Interviewer: The binder covers a helical surface of 5-carboxymethyl-2-hydroxymuconate isomerase, where alanines and valines lie among acidic side chains.

The target sequence is: MPQITVEYSASLTDAFDRRAFALALHPVLAEVAGSDLGAFKTRAYRLDEAVVGDGSGEAMVHVRVALLSGRDAATKAAVSDAALTVLTEHLAGVTGQRVQATVEIAELDKDSYRKQVVGDL

The starting 79-residue minibinder is: SRDERQFRRNMREIEHLKRKLGGVAAHIDVLLPAAVRAAGRSQRLHRAGSRRAIRQGRQMHRVARLVIRTLAQFEEAQQ

Co-folded model of the target and the binder:
Amino acid sequence: MPQITVEYSASLTDAFDRRAFALALHPVLAEVAGSDLGAFKTRAYRLDEAVVGDGSGEAMVHVRVALLSGRDAATKAAVSDAALTVLTEHLAGVTGQRVQATVEIAELDKDSYRKQVVGDL
Amino acid sequence: SRDERQFRRNMREIEHLKRKLGGVAAHIDVLLPAAVRAAGRSQRLHRAGSRRAIRQGRQMHRVARLVIRTLAQFEEAQQ
């Protein structure tokens, strides 16, 4: 049931392909976390204002991966490491700016999280 | 065959990383089996031979390579 949020500096709009990143990320994390591929959802937010450190002009990408609660620390760290690897590969073409790329793991409360598929094709 | 050569290469790399990194940290010990599972699933899907299975096998090969690359970055950081 992973819910993934990507926040990225506006300066990366052309160099960072968010759709390609999400499509590469989902099957990797499904394998590492043992989650169903079809349950992964990613949204990306372009940041109108992003300030890194002293404001000297670095860009940022921050990825938050929310997993159902109850996973152990080793699994969460492995997910974070794998996500950062995919992210940095999708930032490898960035030139002319320095990017701080970060990943965090959050938890969805297992006892209150609900999902339903509605409609059909 | 190409898929057999890919599988053998993947398993050699995983064995090398397991020897270097196995037991070093708990999250590395999560990544190592994930790489083995992805590599093995890719080979089985390619052997199944249908167009759908081959597409899924290629995707799973890319997964194995990404997990192997994640492990390799830990090895590089130790140098």

How does it sit there?

Designer: Its second and third helices face the target. All the structures and binding effects we discuss are computed predictions, not laboratory measurements.

Interviewer: Each round compares a variant with the running best, initially that starting design. Would p.Arg69Tyr hurt how this binder sticks?

Designer: Yes, it's predicted to hurt badly. Binder Arg69, on helix 3, lies against target Thr85 and forms a salt bridge with target Glu89. Tyrosine cannot supply the positive charge, which may explain the loss. The variant has no reliable bound arrangement, so its contacts are unknown.

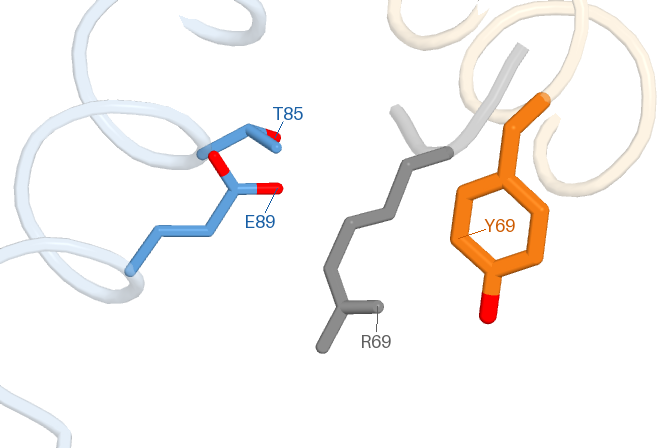
The p.Arg69Tyr swap beside target Thr85 and Glu89, with the old side chain gray, the new one orange and target residues blue. These views use one predicted model apiece and draw its polar contacts as dashes; only those that persist from model to model count as bonds in the text.

Interviewer: If p.Val30Met + p.Val63Asn were made, would binding suffer?

Designer: Yes, predicted binding suffers greatly. On helix 2, binder Val30 touches target Ala74, Thr75 and Ala78; on helix 3, Val63 covers target Pro27, Val28 and Glu31. Methionine may be too long, or asparagine too polar, but their effects can't be separated.

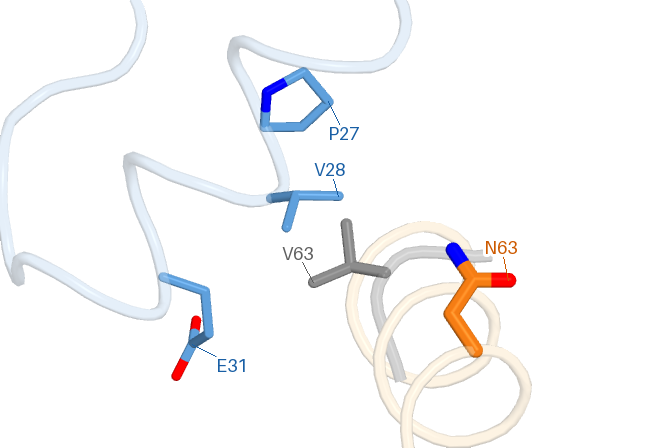
The p.Val63Asn swap, overlaid on the earlier pose, with target Pro27, Val28 and Glu31.

Interviewer: I'm worried p.Arg37Val + p.Phe74Ala might wreck binding. Should I be?

Designer: Yes, binding is predicted to worsen sharply. Binder Arg37, on helix 2, pairs with the charge of target Glu31, while Phe74, on helix 3, rests against target Asp81. The swaps remove a charge and a broad ring, and either loss could matter.

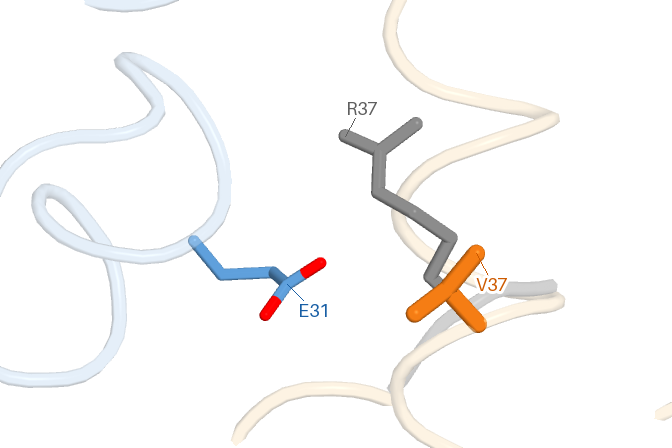
The p.Arg37Val swap, overlaid on the earlier pose, with target Glu31.

Interviewer: Would you keep p.Arg37Glu + p.Phe74Ser or drop it?

Designer: Drop it; modelled binding is far worse. Glutamate could repel target Glu31, which arginine attracts, and little serine is unlikely to cover target Asp81 as the ring does. Again, neither swap can be blamed alone.

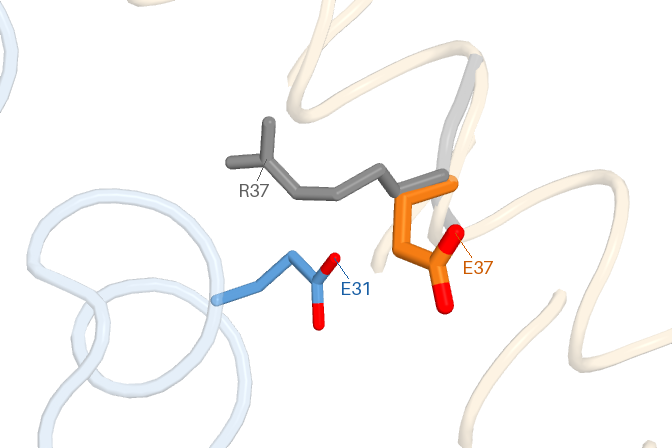
The p.Arg37Glu swap beside target Glu31.

Interviewer: Would p.Arg37Lys hurt binding?

Designer: No, the prediction shows no real effect, so the running best stays. Lysine still touches target Glu31, though without arginine's salt bridge. That particular bridge seems dispensable when a long, positive side chain remains.

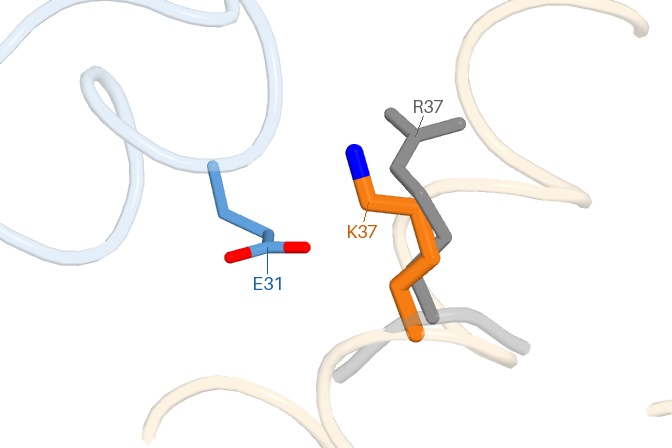
The p.Arg37Lys swap beside target Glu31.

Interviewer: With p.Leu31Lys, would binding suffer?

Designer: Yes, it's expected to suffer severely. Binder Leu31, on helix 2, nestles against target Val32 and Ala78. Neither nonpolar side chain can compensate a charge for losing its surrounding water, so lysine is probably costly to bury there.

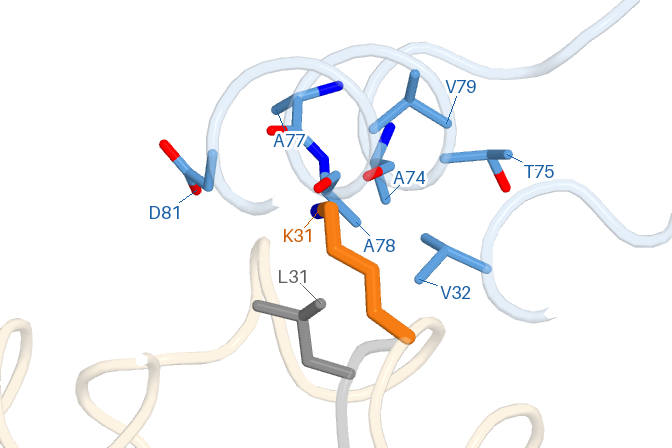
The p.Leu31Lys swap, overlaid on the earlier pose, with target residues including Val32 and Ala78.

Interviewer: Should I worry about p.Arg37Lys + p.Arg41Tyr?

Designer: Yes, predicted binding falls steeply. Both binder arginines reach from helix 2 to form salt bridges with target Glu31. Since the lysine swap alone is tolerated, suspicion falls on tyrosine, though the damage may depend on disturbing both bridges together.

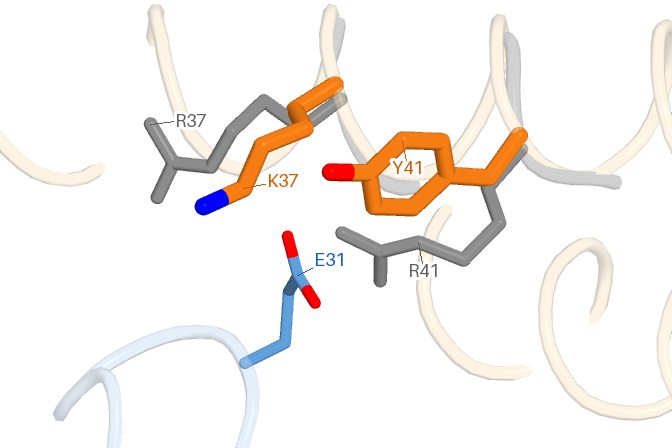
The p.Arg37Lys + p.Arg41Tyr swaps beside target Glu31.

Interviewer: Would you keep or drop p.Leu66Lys?

Designer: Drop it; computed binding is much weaker. Binder Leu66, on helix 3, meets target Val28 and Val86. Lysine would bring a charge to that greasy patch, a likely reason the variant finds no convincing placement.

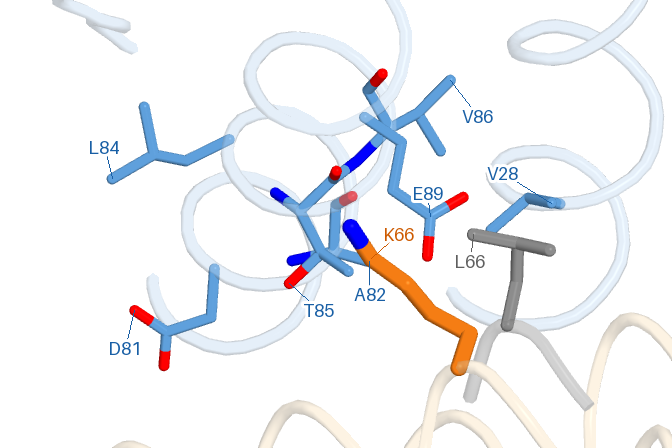
The p.Leu66Lys swap, overlaid on the earlier pose, with target residues including Val28 and Val86.

Interviewer: Would p.Val63Phe hurt the binder's grip?

Designer: Yes, it's predicted to hurt a great deal. Binder Val63 fits against target Pro27, Val28 and Glu31. Phenylalanine is also hydrophobic, so the trouble is probably shape: a large, rigid ring could hold the helices apart.

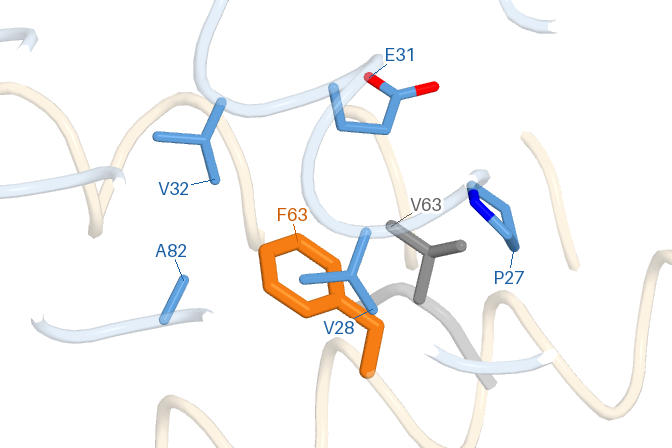
The p.Val63Phe swap with target residues including Pro27, Val28 and Glu31.

Interviewer: If p.His27Val were made, would binding suffer?

Designer: Yes, heavily, according to the prediction. Binder His27, on helix 2, lies over target Ala74, Ala77 and Ala78 and hydrogen-bonds to target Asp81. Valine might suit the alanines, but its side chain offers the aspartate no partner, suggesting this position needs some polarity.

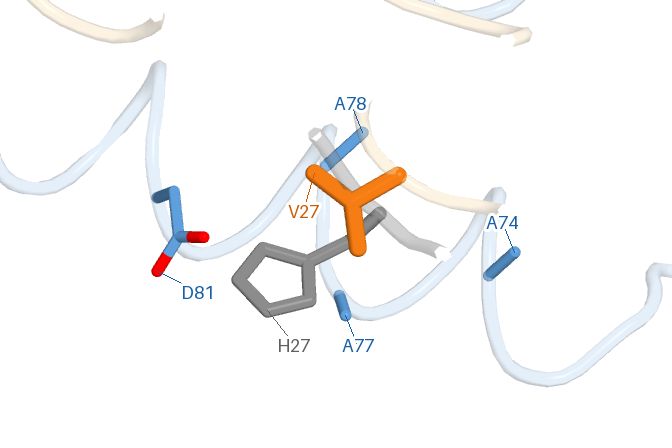
The p.His27Val swap with target Ala74, Ala77, Ala78 and Asp81.

Interviewer: Is p.Ala38Tyr cause for worry?

Designer: Yes, binding is predicted to be far poorer. Binder Ala38, on helix 2, reaches target Glu31 with only a methyl group. Such a close approach probably leaves too little room for tyrosine.

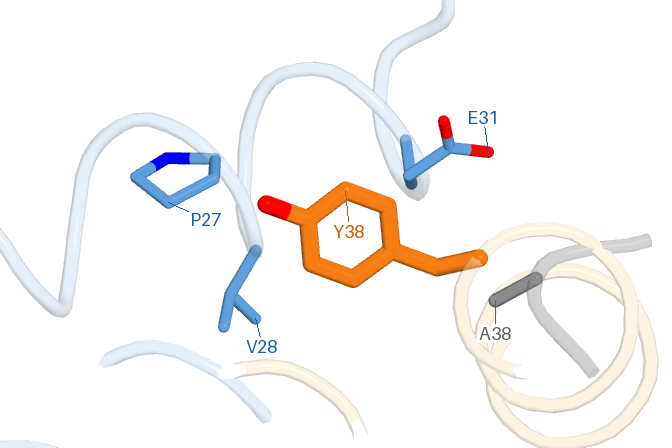
The p.Ala38Tyr swap with target Pro27, Val28 and Glu31.

Interviewer: Does p.Ala34His stay or go?

Designer: It goes; expected binding drops sharply. Binder Ala34, one helical turn from Ala38, sits against target Val32. Histidine is bulkier and more polar, so it plausibly crowds a snug, nonpolar contact.

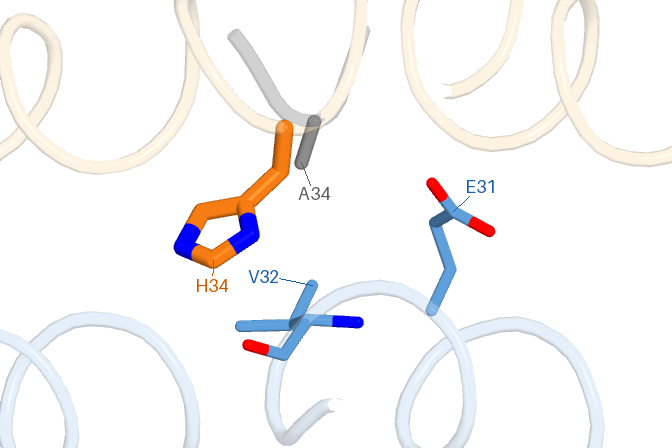
The p.Ala34His swap beside target Glu31 and Val32.

Interviewer: Would p.Arg69Leu hurt binding?

Designer: Yes, it's predicted to hurt, though less than tyrosine there. Leucine still touches target Thr85 but gives up the salt bridge to target Glu89. Elsewhere, binder Ala34 picks up target Glu31, and binder Leu66 loses target Val86. Packing alone apparently can't replace the charge pair, and the starting design remains the running best.

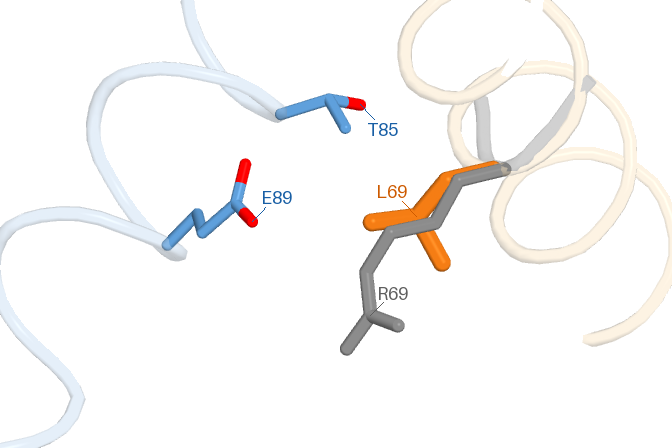
The p.Arg69Leu swap beside target Thr85 and Glu89.

Interviewer: If p.Leu66Val were made, would binding suffer?

Designer: No, predicted binding actually improves, and this becomes the running best. Valine retains target Val28 and Val86 and adds target Thr85. Binder Ala38 no longer touches target Glu31, and binder Arg69 stops packing against target Glu89 while keeping the salt bridge. A shorter side chain that is still hydrophobic may let helix 3 settle more comfortably.

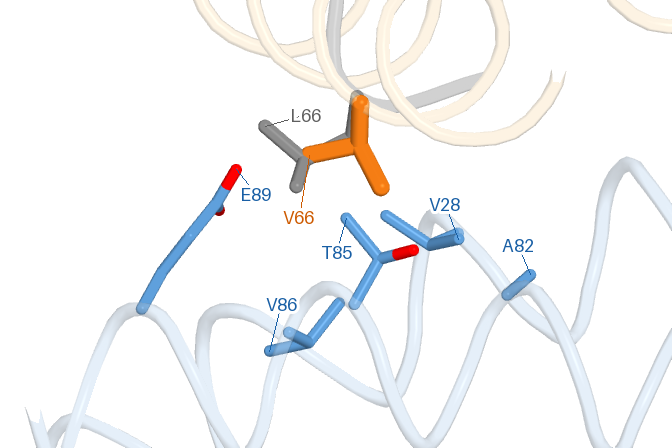
The p.Leu66Val swap with target residues including Val28, Thr85 and Val86.

Interviewer: With binder Val66 carried forward, should I worry about p.Ala34His + p.Arg69His?

Designer: Yes, modelled binding worsens greatly. One histidine replaces the small contact with target Val32, a swap already damaging alone. The other, mostly uncharged at neutral pH, is unlikely to preserve the bridge to target Glu89, though its share of the loss is unknown.

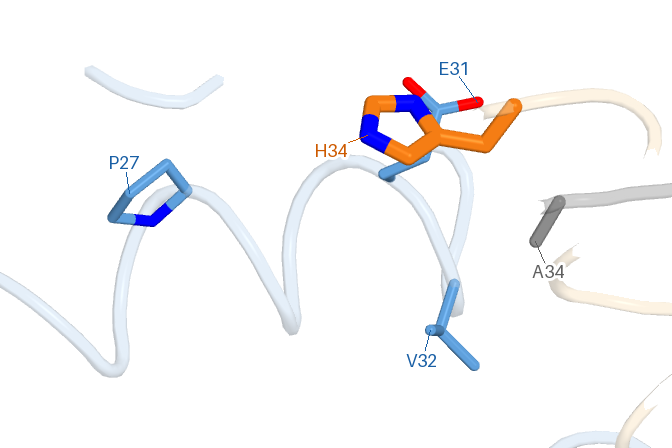
The p.Ala34His swap, overlaid on the earlier pose, with target Pro27, Glu31 and Val32.

Interviewer: Would you keep p.Arg69Phe or drop it?

Designer: Drop it; predicted binding suffers badly. Phenylalanine can't form arginine's salt bridge with target Glu89. Both it and tyrosine fare worse than leucine here, hinting that a bulky ring adds to the cost of losing the charge.

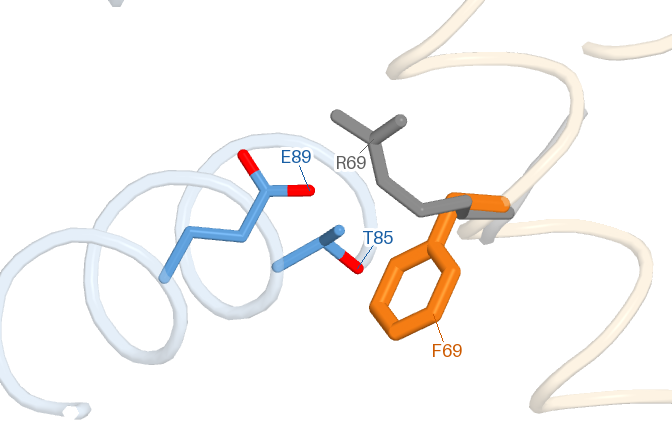
The p.Arg69Phe swap beside target Thr85 and Glu89.

Interviewer: Would p.Val30Ile + p.Gln78Met hurt how it sticks?

Designer: No, little change is expected, and neither swap is carried forward. Isoleucine keeps valine's contacts with target Ala74 and Ala78 but loses target Thr75. Binder position 78, near the end of helix 3, makes no lasting contact with either side chain. A conservative swap paired with a peripheral one seems easy to accommodate.

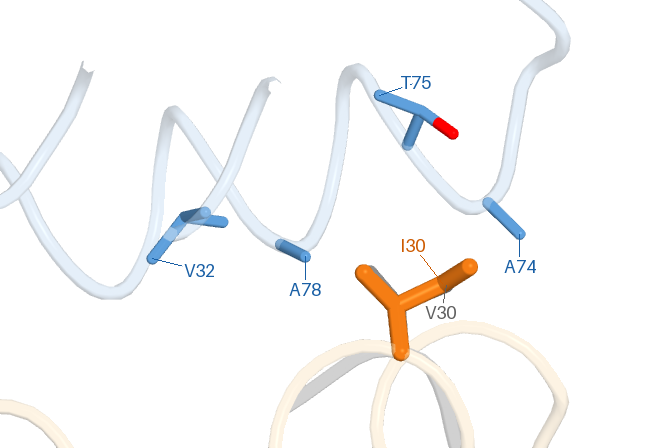
The p.Val30Ile swap with target Val32, Ala74, Thr75 and Ala78.

Interviewer: If p.His27Asn + p.Val67Leu were made, would binding suffer?

Designer: No, computed binding improves, and both swaps join the running best. Beforehand, binder His27 touches target Ala74, Ala77 and Ala78 but lacks the hydrogen bond to target Asp81 seen in the starting design. Asparagine makes that bond while giving up target Ala74. On helix 3, binder Val67 only grazes target Val32, whereas the longer leucine rests against it; binder Leu31 meanwhile loses its contact with that valine. The gain could come from the hydrogen bond, the packing or both.

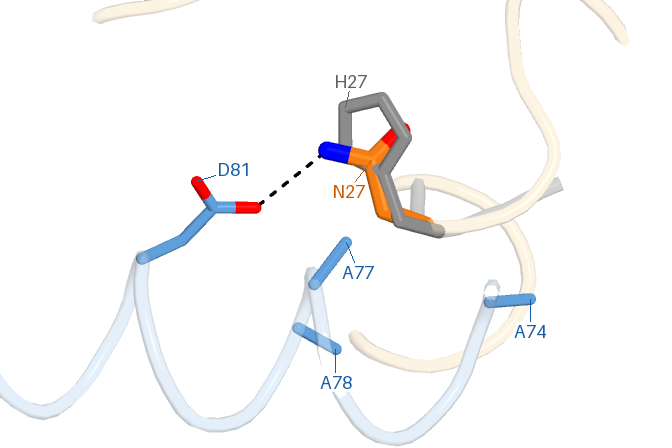
The p.His27Asn swap with target Ala74, Ala77, Ala78 and Asp81.

Interviewer: Which design is best overall?

Designer: The one carrying p.His27Asn + p.Leu66Val + p.Val67Leu. It is predicted to bind far better than the start, with a confidently modelled interface.

Its sequence is: SRDERQFRRNMREIEHLKRKLGGVAANIDVLLPAAVRAAGRSQRLHRAGSRRAIRQGRQMHRVARVLIRTLAQFEEAQQ

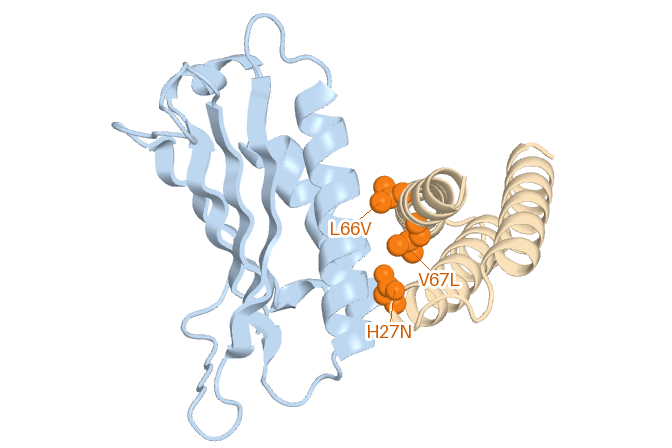
The whole final complex, with the target pale blue, the binder pale orange and side chains that differ from the start as orange spheres.

Interviewer: So what does this target want from a binder?

Designer: The predictions favor a closely fitted hydrophobic center. On binder helix 2, Val30 and Leu31 cover the area around target Ala78, while positions 34 and 38 stay small near target Val32 and Glu31. On binder helix 3, compact valines at 63 and 66 meet target Val28, and Leu67 reaches target Val32.

Around that center, they favor partners for the acids: binder Arg69 for target Glu89, binder Arg41 plus arginine or lysine at 37 for target Glu31, and a hydrogen-bond donor at binder position 27 for target Asp81. Binder Asn27 and Leu67 are supported only as a pair, and the case for retaining binder Phe74 also rests on combined swaps.

They disfavor lysine at binder positions 31 and 66, rings at 34, 38 and 63, valine at 27, and uncharged replacements at 69.